User: The target is a phosphotyrosine protein phosphatase I domain-containing protein.

Target sequence: MDLTHSKLRHVLYVCVHNAGRSQMAEAFTNAIAARRGLAVRGLSAGTEAGERVNPMAVQVMEEIGLSLEGQSPKQLTQEMADRSSRIVTMGCGVDATSCPARMHLSEDWGLDDPAGKPIEKVREIRDQIHRRVEGLLSEIAADQGKRP

Starting binder sequence: GEEEEVENFARSIYSAVRYYVRKFRSAKSPADKRRIERKMYRRLRNFFLYYREQNGEEEYERLFNAVYSRITRFARRLLAAQ

Co-folded model of the target and the binder:
């Protein structure tokens, strides 16, 4: 039986500034979900949104064919949290007191902040995020297949 | 230190320049070459703007003075290698 009637699920990625890690996670999620035909949408936000996406993140994503063009940091809102079935923090130390709403954190990825790091380290962080997103989406896909 | 942070930032700019020069060289049409060149300059400007936003005007001016001529020389060398 085809299970394409699976409800669209949102995954929210949160860090402090929404300028690097969570932006990359959102982009990977949306690209992989589209490629695999998964009913999943990535969102990202910051507890203290910055002014501009980290250009090193833009560059390393461009190197692998993914664009962050047109993206800007977004302030975390209650609506984003409410509409998301999974919430992931990127290792920025985000806690419930920093959120506009109570969050049920799915997991924390414990990733280094790319700000101020050499470009080679930013590529390593990018690749770690890629692997984590692949794993998360595979988990979601398996869960959706079990819920007819 | 401060000097190491400037070098890390400069290395990121060099990486971006190298990437766009390769795309420029492999582009087949003059229109594509112009588009790639414009994109490169837009991205370089964003590097400097981001640095200013993170570190303030005085640090931005120090970075610009330290890095601009090196980036310009680097880009000229890559273009001349054709």
């Amino acid at each position: 039986m085809d299970l394409t009637h699976s409800k669209l699920r949102h995954v929210l990625y949160v860090c402090v500034h929404n300028a690097g890690r969570s932006q990359m996670a959102e982009a990977f999620t949306n690209a992989i979900a589209a490629r695999r035909g998964l009913a999943v949408r990535g969102l990202s936000a910051g507890t203290e949104a910055g002014e501009r996406v980290n250009p090193m993140a833009v560059q390393v994503m461009e190197e692998i064919g993914l664009s962050l063009e047109g993206q800007s940091p977004k302030q975390l809102t209650q609506e984003m949290a409410d509409r998301s079935s999974r919430i992931v923090t990127m290792g920025c130390g985000v806690d419930a007191t920093s959120c506009p709403a109570r969050m049920h954190l799915s997991e924390d990825w414990g990733l280094d902040d790319p700000a101020g790091k050499p470009i080679e380290k930013v590529r390593e962080i990018r690749d770690q995020i890629h692997r984590r997103v692949e794993g998360l989406l595979s988990e979601i896909a398996a869960d959706q297949g079990k819920r007819p | 230190g401060e000097e190491e942070e400037v070098e890390n930032f400069a290395r990121s700019i060099y990486s971006a320049v190298r990437y766009y020069v390769r795309k420029f060289r492999s582009a087949k049409s003059p229109a594509d070459k112009r588009r790639i060149e414009r994109k490169m300059y837009r991205r370089l400007r964003n590097f400097f703007l981001y640095y200013r936003e993170q570190n303030g005007e005085e640090e931005y001016e120090r970075l610009f003075n330290a890095v601009y001529s090196r980036i310009t020389r680097f880009a000229r060398r890559l273009l001349a290698a054709q």

Advisor: All structures and outcomes here are computed predictions, with no experimental confirmation.

User: In the binder's second helix, K39 forms a salt bridge with target E62. How does K to R at position 39 alter predicted recognition of the target?

Advisor: Predicted recognition worsens. R39 keeps the positive charge and the bridge to E62, so the contacts don't explain the loss. The parent sequence, meaning the best design so far, keeps K39.

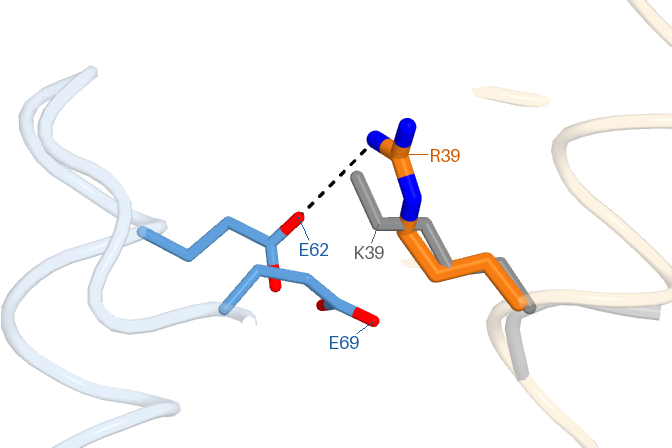
K to R at position 39 beside target E62 and E69, with the old side chain gray, the new one orange and target residues blue. Each close-up shows one of several predicted models, with close polar atoms joined by dashes; the description keeps to bonds found in a majority of the models.

User: Binder S12, in the first helix, packs against target M56 and I119. With S to A at position 12, would predicted binding get stronger?

Advisor: Yes, it is predicted to strengthen, and this mutant becomes the parent sequence. A12 touches the same residues. Dropping the hydroxyl probably suits these nonpolar neighbours while keeping the side chain small, and alanine also favors a helix.

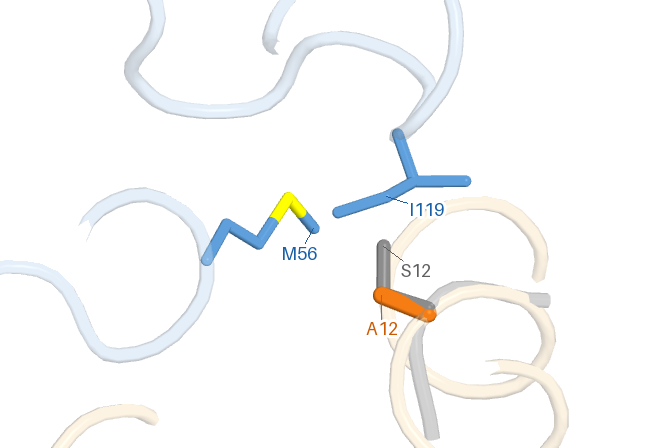
S to A at position 12, with target M56 and I119.

User: Binder A16 rests on target Q59, Y19 contacts E62 and E63, R42 pairs with E69, and N46 grazes R52 and P55. Is it favorable to combine A to Y at position 16, Y to Q at 19, R to Y at 42 and N to W at 46?

Advisor: It is predicted to be unfavorable, so the parent sequence stays. W46 packs against target R52, V53, P55 and V58 and hydrogen-bonds to the V53 backbone, while Y16 still meets Q59. However, Q19 only brushes Q59, and Y42 has no lasting contact. Binder A12, S15 and F47 also lose target I119, R123 and M56, respectively. These losses may outweigh the gains, though no single mutation can be blamed.

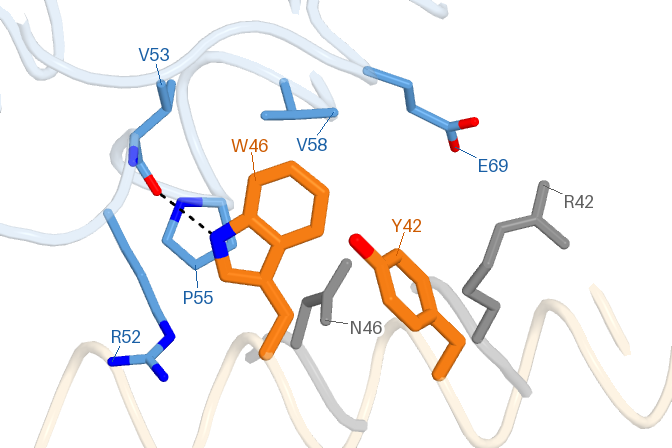
N to W at position 46 and R to Y at position 42, with target R52, V53, P55, V58 and E69.

User: Binder L49, in the second helix, lies against target R52. What is the net effect of L to W at position 49?

Advisor: A net loss in binding is predicted, and L49 stays. W49 still packs against R52, so the large ring may add awkward bulk without finding a new partner.

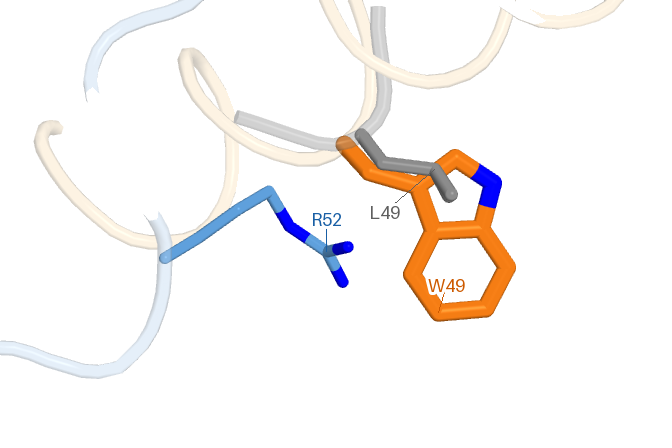
L to W at position 49, with target R52.

User: How does L to D at position 49, at that same contact with target R52, alter recognition?

Advisor: Predicted recognition is essentially unchanged, so the parent sequence stands. D49 makes only glancing contact with R52 and forms no salt bridge despite its opposite charge. Leucine's packing here seems to contribute little.

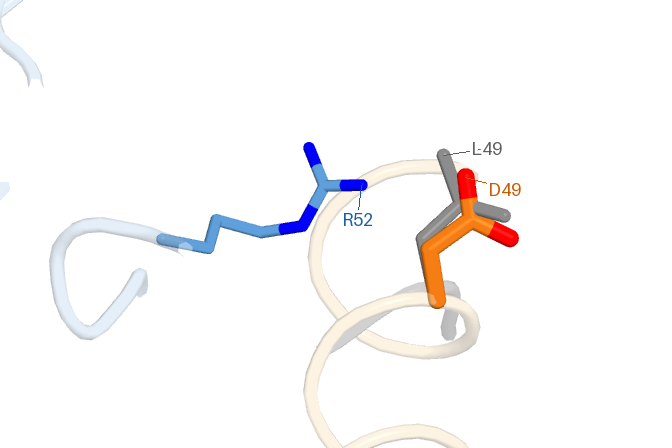
L to D at position 49, with target R52.

User: Binder Y14, in the first helix, has no persistent contact with the target. Would Y to V at position 14 strengthen binding?

Advisor: No, predicted binding stays about the same, and Y14 is kept. V14 also stays clear of the target, which probably explains the tolerance.

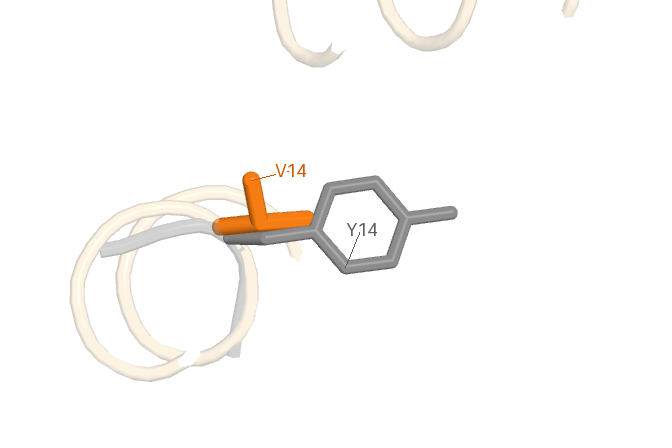
Y to V at position 14, with no target residue near enough to be drawn.

User: Binder E53, in the second helix, forms a salt bridge with target R52 and sits near the like-charged E51. Is E to K at position 53 favorable?

Advisor: It is predicted to be strongly unfavorable, and E53 stays. The mutant cannot be placed reliably on the target. Lysine might suit E51, but it presumably trades attraction to R52 for repulsion, suggesting that R52 is the more important partner.

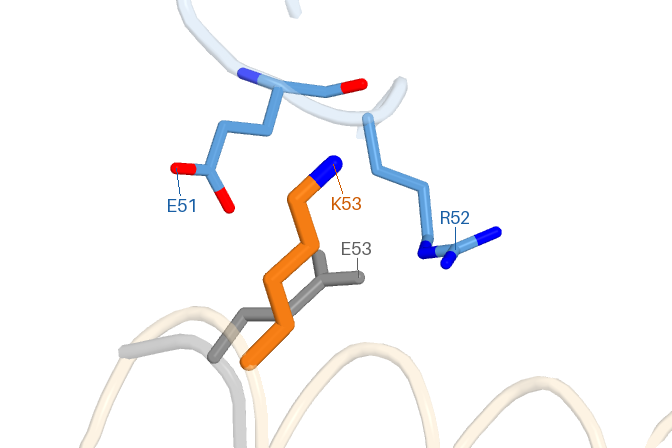
E to K at position 53, overlaid on the parent sequence's pose, with target E51 and R52.

User: Binder A12 sits against target M56 and I119. What is the net effect of A to V at position 12?

Advisor: A large loss in binding is predicted, leaving no dependable bound arrangement, so A12 is retained. Serine fits and alanine does better, which suggests a space too tight for branched valine, even though it is nonpolar.

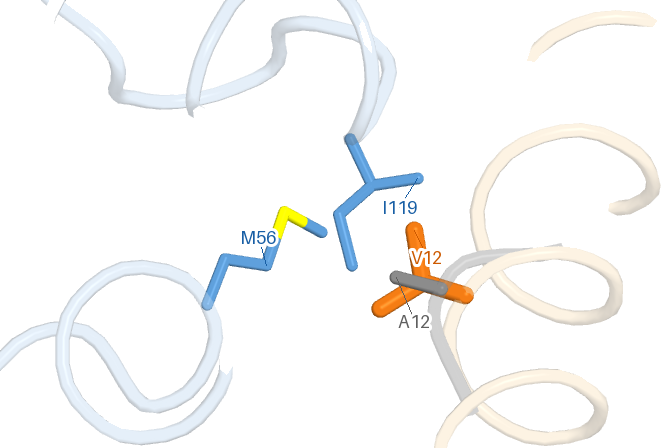
A to V at position 12, with target M56 and I119.

User: How does L to I at position 49, where the leucine touches target R52, alter recognition?

Advisor: Predicted recognition is about the same, and L49 remains. I49 packs against R52 too. This position appears to accept varied side chains of modest size, with only bulky tryptophan faring worse.

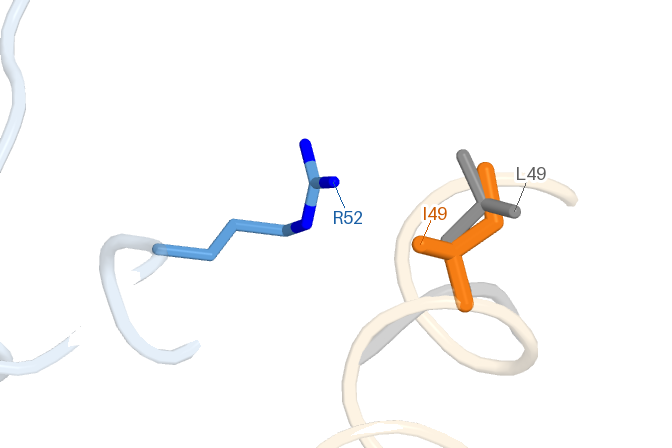
L to I at position 49, with target R52.

User: Binder A16 touches target Q59, Y19 packs on E62 and E63 and hydrogen-bonds to the E62 backbone, R43 contacts V58 and bridges to E62 and E69, and E53 pairs with R52. Would binding strengthen with A to K at position 16, Y to F at 19, R to E at 43 and E to D at 53?

Advisor: No, it is predicted to weaken greatly, and the parent sequence stands. K16 and F19 keep the packing and D53 keeps the salt bridge, but F19 lacks the hydrogen bond, and E43 puts a negative charge beside E62. Binder A12 also loses I119, and the binder's own R52 approaches target R52. The charge reversal at 43 is a plausible cause, but it is not tested alone.

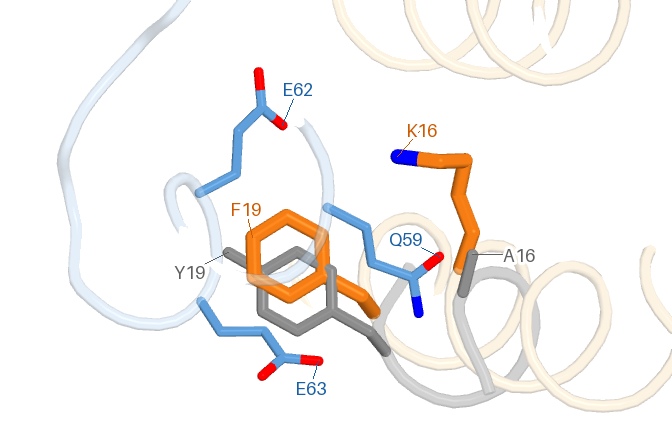
Y to F at position 19 and A to K at position 16, with target Q59, E62 and E63.

User: Binder F47, in the second helix, packs against target P55 and M56. Is F to K at position 47 favorable?

Advisor: It is predicted to be very unfavorable, so F47 stays. How this mutant would sit on the target is uncertain. Proline and methionine offer a nonpolar surface that probably suits a phenyl ring much better than a flexible, charged chain.

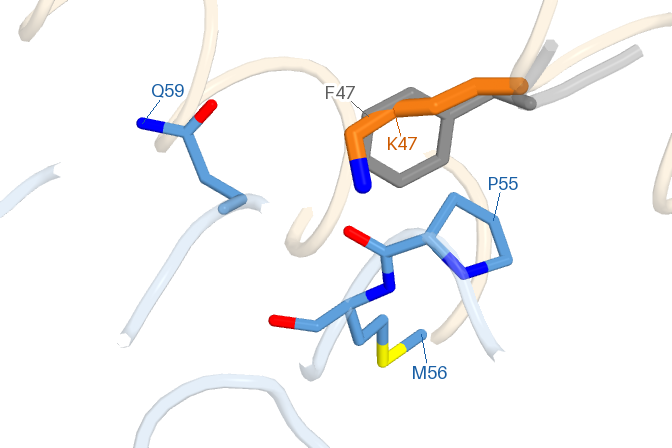
F to K at position 47, overlaid on the parent sequence's pose, with target P55, M56 and Q59.

User: Binder Y50, a helical turn further on, lies along the target loop of R52, V53 and N54 and reaches P55. What is the net effect of Y to L at position 50?

Advisor: The prediction is a large loss in binding, with no trustworthy placement on the target, and Y50 is kept. Leucine is hydrophobic but probably too short to cover this stretch as the flat ring does.

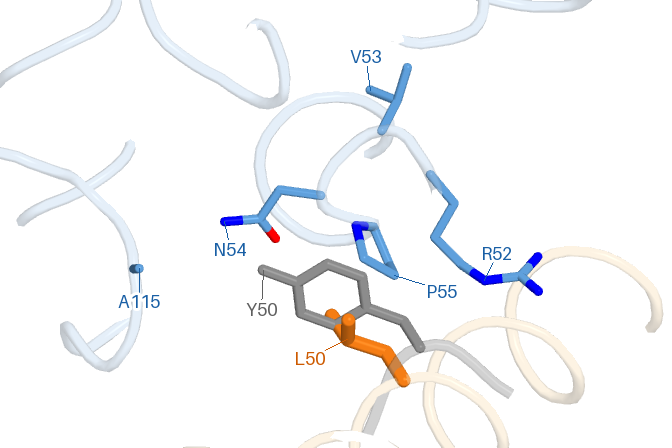
Y to L at position 50, with target R52, V53, N54, P55 and A115.

User: Binder Y20, in the first helix, only skims target Q59 and E62. How does Y to R at position 20 alter recognition?

Advisor: Predicted recognition worsens sharply, so Y20 stays. R20 gains a salt bridge with E62, but binder R42 loses its bridge to E69 and F47 loses M56. The new pairing may shift the binder at the expense of more useful contacts.

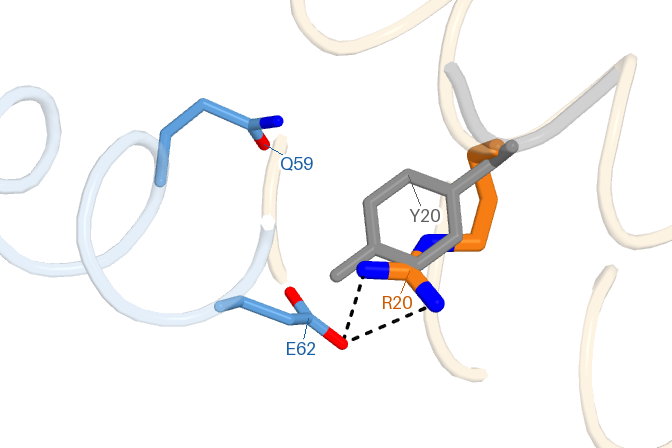
Y to R at position 20, with target Q59 and E62.

User: Would Y to Q at position 50, where the ring covers target R52 through P55, make binding stronger?

Advisor: No, it is predicted to weaken severely, and Y50 remains. Again there is no reliable bound structure. Neither polar glutamine nor nonpolar leucine replaces tyrosine, which points to a need for its broad ring, possibly with its hydroxyl.

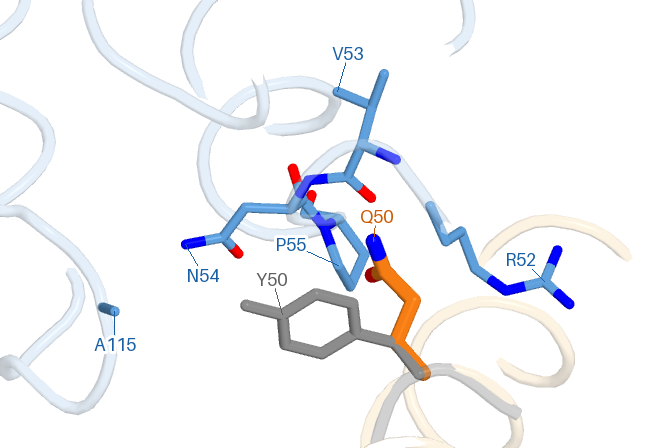
Y to Q at position 50, overlaid on the parent sequence's pose, with target R52, V53, N54, P55 and A115.

User: Binder V6 makes no steady contact, F9 packs on target M56, Y19 meets E62 and E63, and N46 grazes R52 and P55. Is it favorable to combine V to L at position 6, F to Y at 9, Y to W at 19 and N to L at 46?

Advisor: Yes, it is predicted to be favorable, and this mutant becomes the parent sequence. L6 stays off the target, Y9 keeps M56, and W19 packs against E62 and E63 without tyrosine's backbone hydrogen bond. L46 packs against R52, P55 and V58, and binder R43 gains a hydrogen bond to Q59. Fuller nonpolar packing at 46 may help, but the credit belongs to the set.

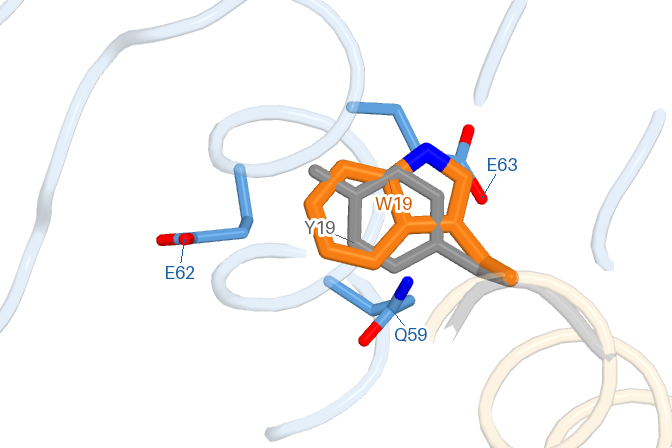
Y to W at position 19, with target Q59, E62 and E63.

User: Binder L49 still rests on target R52. What is the net effect of L to D at position 49 in this parent sequence?

Advisor: Essentially no net effect is predicted, so L49 stays. D49 hardly reaches R52, while binder R43 picks up a salt bridge to E69. Position 49 again seems peripheral.

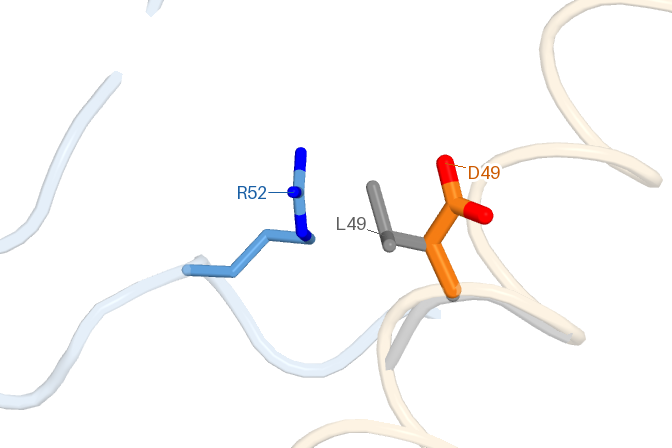
L to D at position 49, with target R52.

User: Binder K39 still pairs with target E62. How does K to R at position 39 alter recognition now?

Advisor: Predicted recognition is about the same, and K39 is kept. R39 preserves the salt bridge. Its earlier penalty may depend on the surrounding sequence, but arginine offers no advantage in either setting.

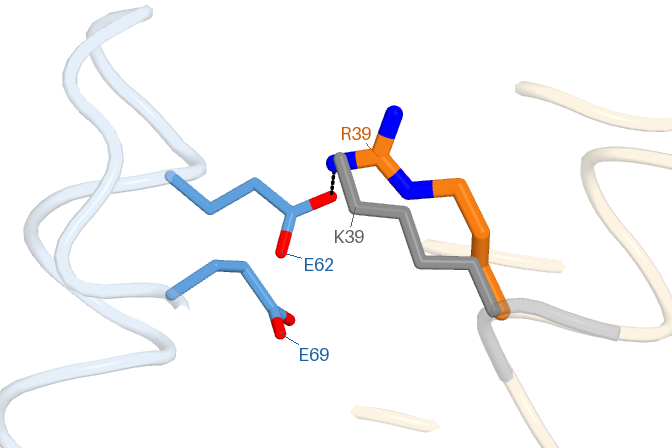
K to R at position 39, with target E62 and E69.

User: Which design is best overall, and what does this target want from a binder?

Advisor: The best combines S to A at position 12 with V to L at 6, F to Y at 9, Y to W at 19 and N to L at 46. It is predicted to bind far better than the start, with a confidently modelled interface.

Final sequence: GEEEELENYARAIYSAVRWYVRKFRSAKSPADKRRIERKMYRRLRLFFLYYREQNGEEEYERLFNAVYSRITRFARRLLAAQ

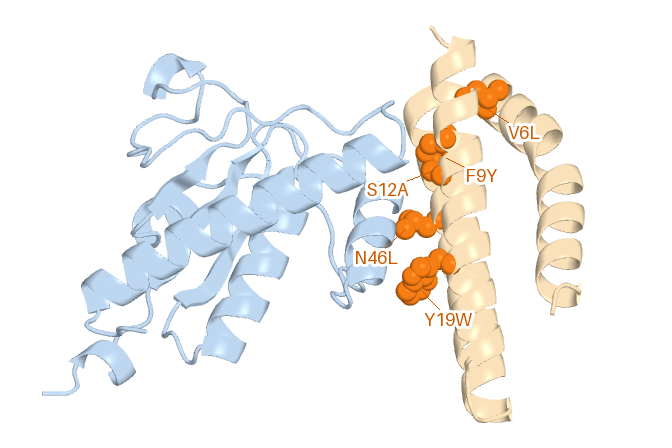
The whole final complex, with the target pale blue, the binder pale orange and side chains that differ from the start as orange spheres.

The predictions favor nonpolar packing around target P55 and M56, with F47 on both and Y50 along the neighbouring loop. Position 12 needs a very small side chain against M56 and I119, preferably alanine. Aromatic Y9 and W19 and aliphatic L46 extend the packing, though they are supported only as a group.

Around this patch, the predictions favor an acid at binder position 53 facing target R52, and positive residues at 39 and 43 facing E62. Binder N8 and S15 add hydrogen bonds to the G116 backbone and R123, although their importance is untested. Positions 14 and 49 appear more forgiving.

The predictions argue against valine at 12, lysine at 47 or 53, leucine or glutamine at 50, tryptophan at 49 and, less certainly, an acid at 43. They also disfavor arginine at 20, where a new salt bridge comes with the loss of existing contacts.